Engineer: How does a small helical protein grip a surface where greasy side chains lie among charged ones? The target is the bacterial transcription elongation factor GreB, and the binder has 67 residues.

Target sequence: MNKEKNYITPKGFKRLQDELHQLARVERPEVTKTVAWAASNGDRSENADYIYGKKRMREIDKRVRFLSSRIELAVVVDPVSVKSEKVQFGATVTIADEEDGEEKTVSIVGVDEINTEKNQISWRSPLGSSLIGKEVGDTILLKVPAGTKSYEIIEIEYVSIE

Starting binder: SNPLFEELQELMAEGKLTPKGAYKIWQFYLMVINPEDPEEFAEQMKKLQALKKAILAEDAAEAAASQ

Here is the predicted structure of the unmutated complex.
Amino acid sequence: MNKEKNYITPKGFKRLQDELHQLARVERPEVTKTVAWAASNGDRSENADYIYGKKRMREIDKRVRFLSSRIELAVVVDPVSVKSEKVQFGATVTIADEEDGEEKTVSIVGVDEINTEKNQISWRSPLGSSLIGKEVGDTILLKVPAGTKSYEIIEIEYVSIE
Amino acid sequence: SNPLFEELQELMAEGKLTPKGAYKIWQFYLMVINPEDPEEFAEQMKKLQALKKAILAEDAAEAAASQ
């Protein structure tokens, strides 16, 4: 519904804040000192520490702007606080492939906290968006290169997402 | 309209990629890629290309063994 919002879990939000803090309050000051030291060492255009440091400062500044924007747009949703029979942001959903019965469990999280190893998918992804608003027993269709896959929703839980 | 989706379809049509292989690559893309994060996107795209290369090699070896 609100594509401008950055829905995110409390843990994902903390990770964004921690990265912003590390970059803005720890690394950026250290790089600034390195660049200042390197600038006192003669020809700056050929000083590797100066060149690298200036490049890193620009990279940090870009990342800080990105993180600040994502944090400002954030709508923090704690999965355990959601009360719903329908799939919403923060749901942990078990689906079954209707052809072979293979089940898999995915958690619907923010775009900034996707994690392949933990089956944490974005609410904006094709699979995540297809699940939103559905109930246990509903079927979803997902286009894949070989055709269309059909999944049945087996279970919806609102539990902590690690 | 997705370039990767179309590429995977073409590779299957050329016999270079199995439906299972195409699904694995596409699933990685769907579950992993965050277009909102440029640095993570670039890293994730490198992993996607490595996966694609490995699966193409596996599918090519299976086709050769079946001949």

Analyst: It has to cover nonpolar surface without stranding charges away from water. Every structure and binding change here is a computer prediction, not a measurement. Each variant is built on and compared with the incumbent, the best design so far.

Engineer: Take Asp37 to Leu in the binder's loop, with Glu39 to Leu in helix 3. Asp37 forms a salt bridge with target Arg63 and rests on Phe66, while Glu39 grazes target Glu59 and Arg63.

Analyst: The pair is expected to hurt, and no reliable binding arrangement emerges. Removing two acids beside an arginine may cost attraction, though their effects can't be separated.

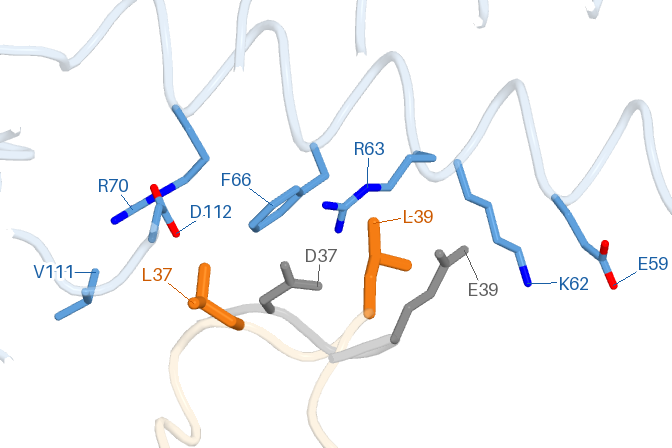
Asp37 to Leu and Glu39 to Leu, overlaid on the earlier pose near target Arg63 and Phe66, with old side chains gray, new ones orange and target residues blue. Only one of the repeated predictions is pictured each time, with dashes for its possible hydrogen bonds; some don't hold up in repeat predictions, and the text doesn't count them.

Engineer: What about Gln27 to Phe in helix 2, with Asn34 to Ser in the loop? Gln27 brushes target Lys104, and Asn34 hydrogen-bonds to the target's Val111 backbone and Asp112.

Analyst: This variant is predicted to bind worse. Its placement is too uncertain for contacts to show which substitution is responsible.

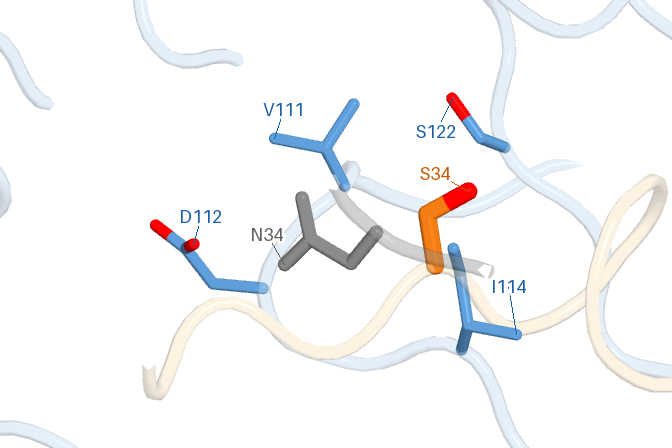
Asn34 to Ser, overlaid on the earlier pose near target Val111 and Asp112.

Engineer: And Asn34 to Ile alone, replacing that same hydrogen-bonding amide?

Analyst: Predicted binding hardly changes, so the starting design stays. Ile34 finds no lasting contact, which suggests those hydrogen bonds add little at this stage.

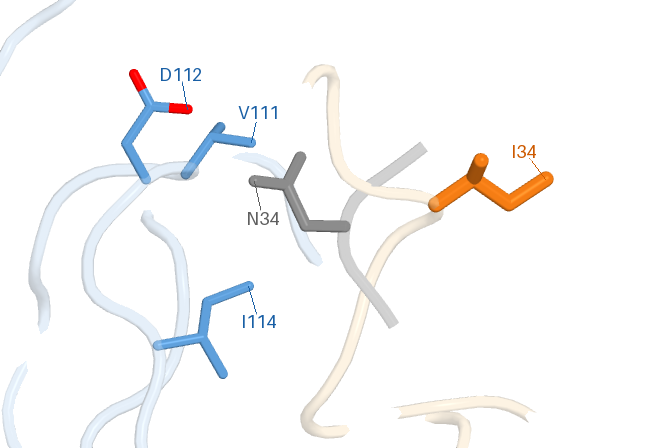
Asn34 to Ile beside target Val111, Asp112 and Ile114.

Engineer: Consider Leu8 to Gly and Gln9 to Phe in helix 1, plus Glu36 to Arg in the loop. Leu8 and Gln9 lie against target Pro145, and Glu36 pairs with target Arg70 and Arg124.

Analyst: Together they are predicted to destabilize the complex, leaving no trustworthy placement. Glycine may loosen the helix, and Arg36 may repel the target's arginines.

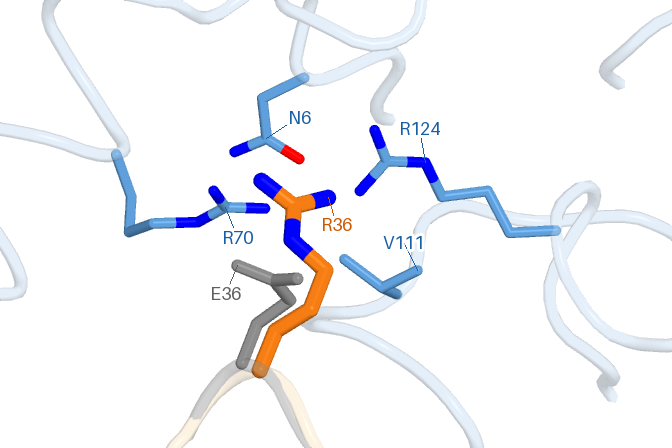
Glu36 to Arg, overlaid on the earlier pose near target Arg70 and Arg124.

Engineer: What of Phe5 to Val in helix 1, with Tyr23 to Asp and Leu30 to Lys in helix 2? Phe5 covers target Lys143, Val144 and Pro145. Tyr23 hydrogen-bonds to target Lys104 and Tyr151 and touches Val144 and Lys149, while Leu30 meets target Pro126.

Analyst: These are expected to hurt, and the binder's position becomes uncertain. Shrinking one hydrophobic side chain and putting charges at two packing positions probably spoils the nonpolar fit.

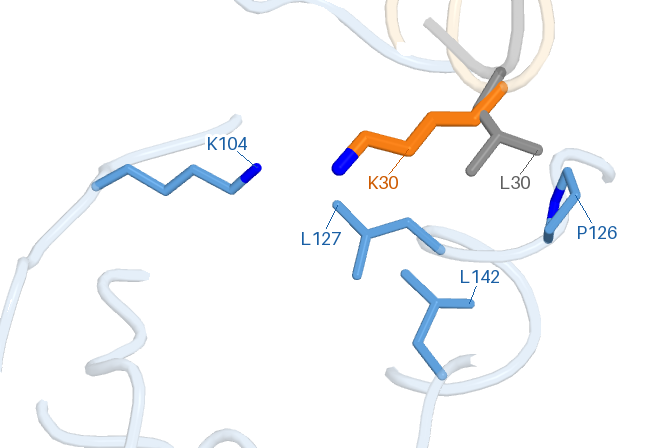
Leu30 to Lys near target Pro126, Leu127 and Leu142.

Engineer: Suppose Tyr23 to Phe comes with Gln27 to Phe. Both old residues reach target Lys104, the tyrosine by a hydrogen bond and the glutamine only faintly.

Analyst: That variant is predicted to bind far better and becomes the incumbent. Phe23 lies against target Lys104, Val144 and Lys149, and Phe27 against target Lys104 and Leu127. Binder Phe28, Leu30 and Ile33 gain contacts with target Thr116, Leu142 and Pro126, respectively. A broader nonpolar face, using the lysines' hydrocarbon stems, probably outweighs the lost hydrogen bonds, but the credit belongs to the pair.

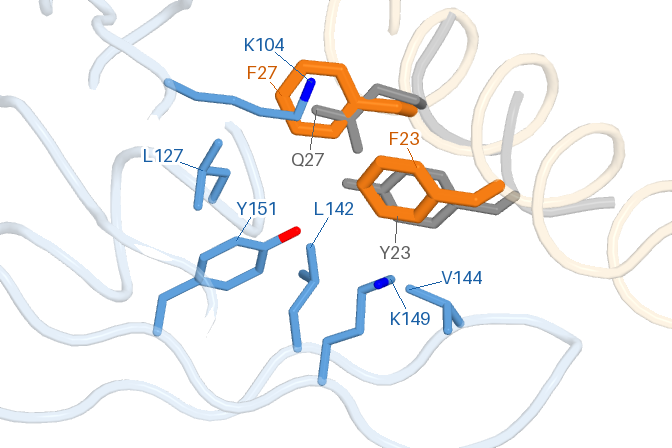
Tyr23 to Phe and Gln27 to Phe among target Lys104, Leu127, Val144 and Lys149.

Engineer: How does Ile33 to Val fare, where the loop touches target Pro126?

Analyst: It is expected to make little difference and isn't kept. Val33 only skims target Ile114 and Pro126, so isoleucine's extra carbon seems dispensable.

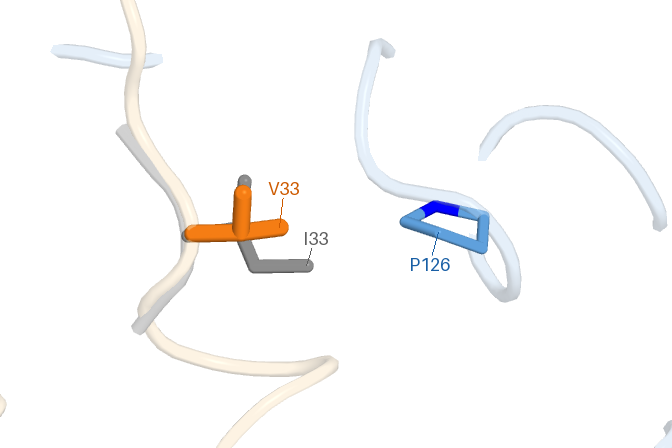
Ile33 to Val beside target Pro126.

Engineer: Then take Met31 to Gly in helix 2, with Glu36 to Asp. Met31 contacts target Thr116 and Ile121, while Glu36 touches target Val111 and bridges to Arg70 and Arg124.

Analyst: Weaker binding is predicted. Gly31 scarcely reaches target Ile121, Asp36 has no consistent partner, and binder Ile33 loses target Pro126. Both replacements may be too short, and glycine could also weaken the helix.

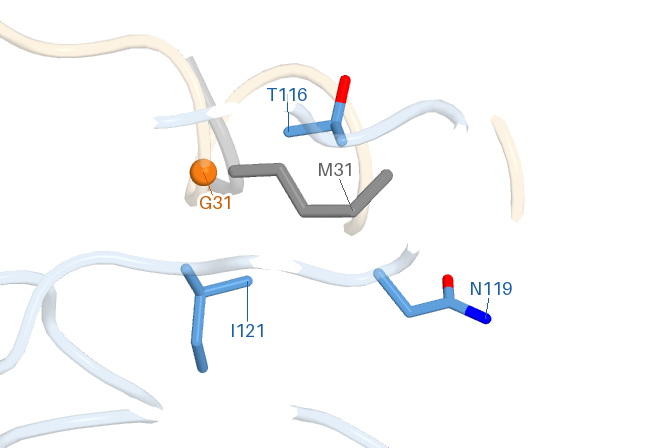
Met31 to Gly near target Thr116 and Ile121.

Engineer: What happens with Phe27 to Met, where the ring sits on target Lys104 and Leu127?

Analyst: The prediction is about level, so Phe27 stays. Met27 leans on target Leu142 instead, and binder Asn34 gains packing against target Val111. A flexible hydrophobic side chain apparently serves here too.

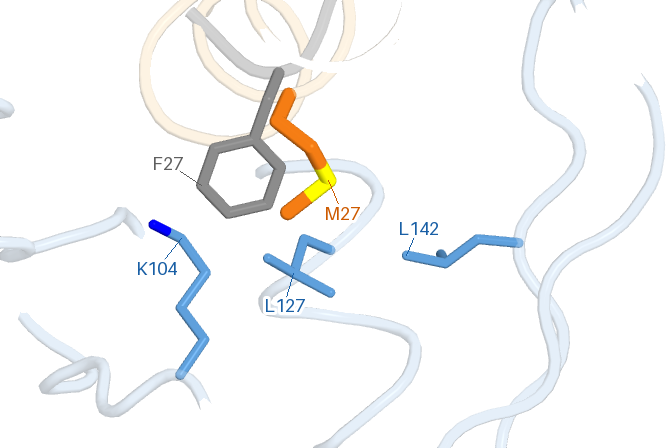
Phe27 to Met among target Lys104, Leu127 and Leu142.

Engineer: And Asp37 to Asn? The aspartate still pairs with target Arg63 and touches Phe66.

Analyst: This substitution is expected to help, and it is carried forward. Asn37 keeps target Phe66 and hydrogen-bonds to target Asp112, while binder Glu39 takes over the salt bridge to Arg63. An amide can donate a hydrogen bond to an acid that aspartate would repel, which plausibly explains the gain.

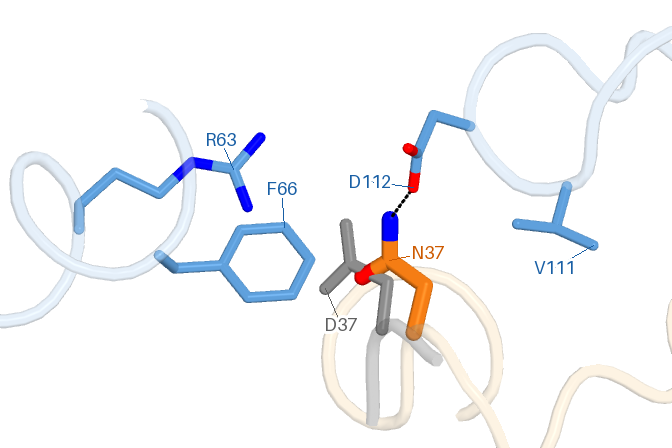
Asp37 to Asn near target Arg63, Phe66 and Asp112.

Engineer: Consider Ile33 to Val together with Glu40 to Asp in helix 3. Ile33 rests on target Pro126, and Glu40 just brushes target Ile114.

Analyst: The pair is predicted to stabilize the complex, and both enter the incumbent. Each new residue has much the same contact as before. Binder Glu36 gains packing against target Arg124 but loses its bridge to Arg70. These contacts don't clearly explain the improvement.

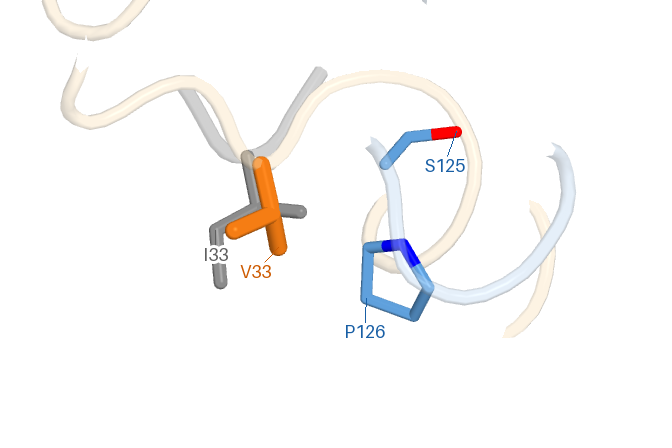
Ile33 to Val beside target Ser125 and Pro126.

Engineer: In helix 2, what about Ala22 to Ile with Phe23 to Leu? Ala22 meets target Pro145, and Phe23 spans target Lys104, Val144 and Lys149.

Analyst: That combination is expected to hurt. Ile22 still meets target Pro145, but binder Met12 loses it. Leu23 gives up target Lys104, although Phe27 gains target Tyr151. Crowding at position 22 or loss of the ring at 23 could be responsible.

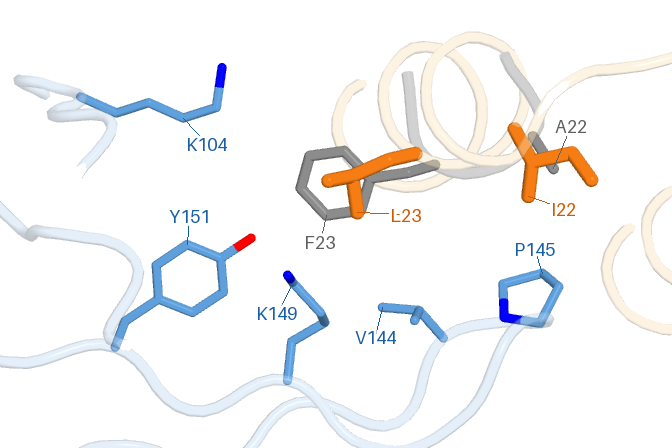
Ala22 to Ile and Phe23 to Leu near target Lys104, Val144, Pro145 and Lys149.

Engineer: Take Lys20 to Glu, Phe23 to Tyr and Phe27 to Met, all in that helix. Lys20 has no regular partner, Phe23 sits as before, and Phe27 covers target Lys104, Leu127 and Leu142.

Analyst: Binding is predicted to stay about the same, and the incumbent stands. Tyr23 contacts target Val144, Lys149 and Tyr151, hydrogen-bonding to the last. Met27 makes only glancing contacts, and Glu20 none that persist. The hydrogen bond might offset lost packing.

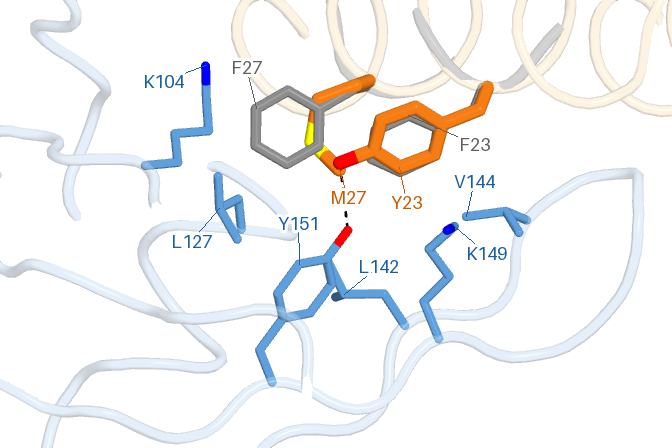
Phe23 to Tyr and Phe27 to Met among target Lys104, Leu127, Val144 and Tyr151.

Engineer: What of Val32 to Thr at the end of helix 2, with Val33 to Phe and Glu39 to Tyr? Val32 grazes target Ile114 and Thr116, Val33 touches target Pro126, and Glu39 bridges to target Arg63.

Analyst: Better binding is predicted, so all three are kept. Thr32 remains peripheral, Phe33 lies on target Pro126, and Tyr39 settles against target Arg63 and Phe66. Binder Leu30 gains a hydrogen bond between its backbone and that of target Leu127, and Asp40 now presses on target Ile114. Rings suit the flat faces of proline and arginine, which may repay the lost salt bridge, though no substitution is isolated.

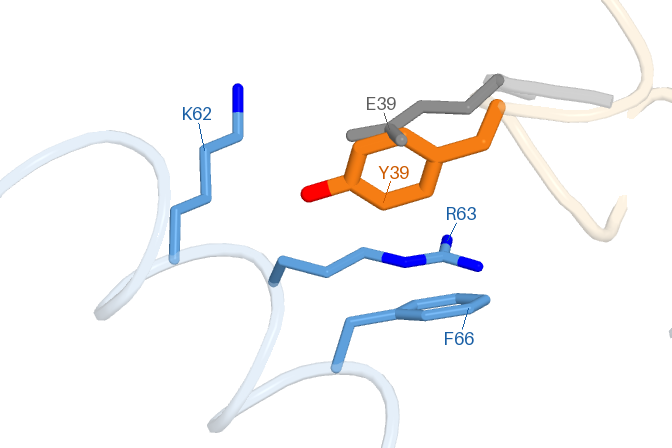
Glu39 to Tyr beside target Lys62, Arg63 and Phe66.

Engineer: How about Phe23 to Ile with Gln44 to Arg in helix 3? Phe23 contacts target Lys104, Val144 and Lys149, while Gln44 skims target Ile114 and Thr116.

Analyst: They are predicted to destabilize the complex greatly. Ile23 trades target Lys104 for Ala146, and binder Ala22 loses target Pro145. Arg44 hydrogen-bonds to the backbone of target Ile114, but Asp40 loses its packing there. A branched side chain may replace the ring poorly, though the arginine could share the blame.

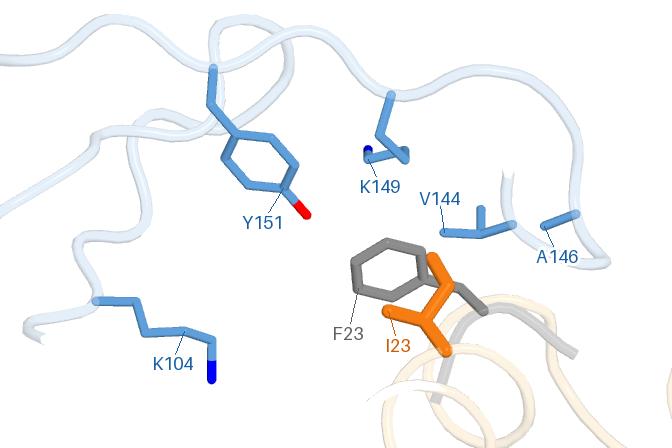
Phe23 to Ile among target Lys104, Val144, Ala146 and Lys149.

Engineer: And Phe23 to Tyr with Asn34 to Gly? Phe23 has those same partners, and Asn34 hydrogen-bonds to the target's Val111 backbone and touches Ile114.

Analyst: This variant is predicted to bind far worse. Tyr23 retains the packing and hydrogen-bonds to target Tyr151, but Gly34 only grazes target Arg124 and Pro126. Binder Phe27, Phe33 and Glu36 lose packing against target Leu142, Pro126 and Arg124, respectively. Meanwhile binder Pro35 reaches target Arg124, and Tyr39 reaches target Leu16 and Glu19. Since Tyr23 and Ile34 each appear in a neutral variant, glycine loosening the loop seems likelier than the hydroxyl or the lost hydrogen bond alone.

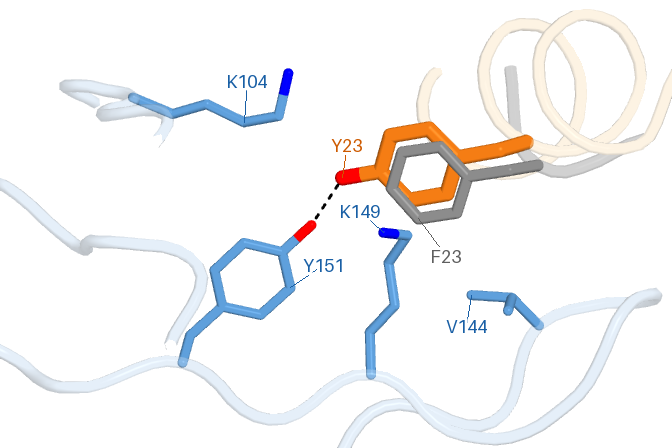
Phe23 to Tyr near target Lys104, Val144, Lys149 and Tyr151.

Engineer: Consider Met31 to Val with Glu36 to Tyr. Met31 touches target Ile121, and Glu36 lies along target Arg124 in a salt bridge.

Analyst: Little change is expected, and neither is adopted. Val31 contacts target Ile121 and Leu127, and Tyr36 contacts target Val111 and Arg124. Binder Phe27 and Phe28 lose target Leu142 and Thr116, respectively. The new packing may roughly balance the losses.

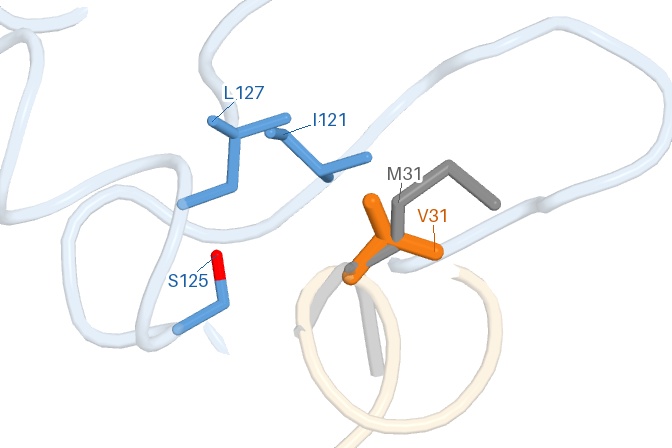
Met31 to Val near target Ile121 and Leu127.

Engineer: Which design comes out best overall?

Analyst: The incumbent, with Phe23, Phe27, Thr32, Phe33, Asn37, Tyr39 and Asp40. It is predicted to bind far better than the start, with a confidently modelled interface.

Final binder: SNPLFEELQELMAEGKLTPKGAFKIWFFYLMTFNPENPYDFAEQMKKLQALKKAILAEDAAEAAASQ

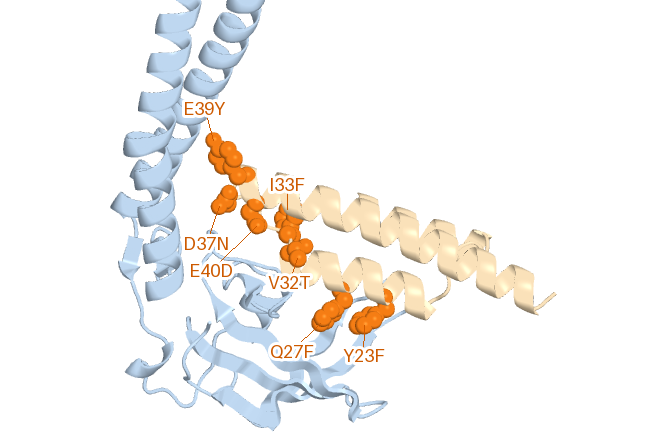
The final complex, with GreB pale blue, the binder pale orange and side chains that differ from the start as orange spheres.

Engineer: So what does this target want from a binder?

Analyst: The predictions favor a broad hydrophobic face. Binder Phe5, Leu8, Gln9, Met12, Ala22 and Trp26 surround target Pro145. Position 23 appears to prefer an aromatic ring against target Val144 and Lys149, although its replacements always come with other substitutions. Position 27 accepts phenylalanine or methionine near target Leu127 and Leu142. Leu30 covers target Pro126, and methionine or valine at 31 covers target Ile121.

Around the loop, the clearest predicted preference is asparagine over aspartate at 37, facing target Asp112. Rings at 33 and 39 are favored as part of a group, and position 36 seems to tolerate glutamate or tyrosine, both of which reach target Arg124.

The predictions disfavor variants with glycine at 8, 31 or 34, charges at 23 and 30, leucine or isoleucine at 23, arginine or aspartate at 36, or leucines at both 37 and 39. Each of those warnings rests on combined substitutions, so the cost of any one remains an inference.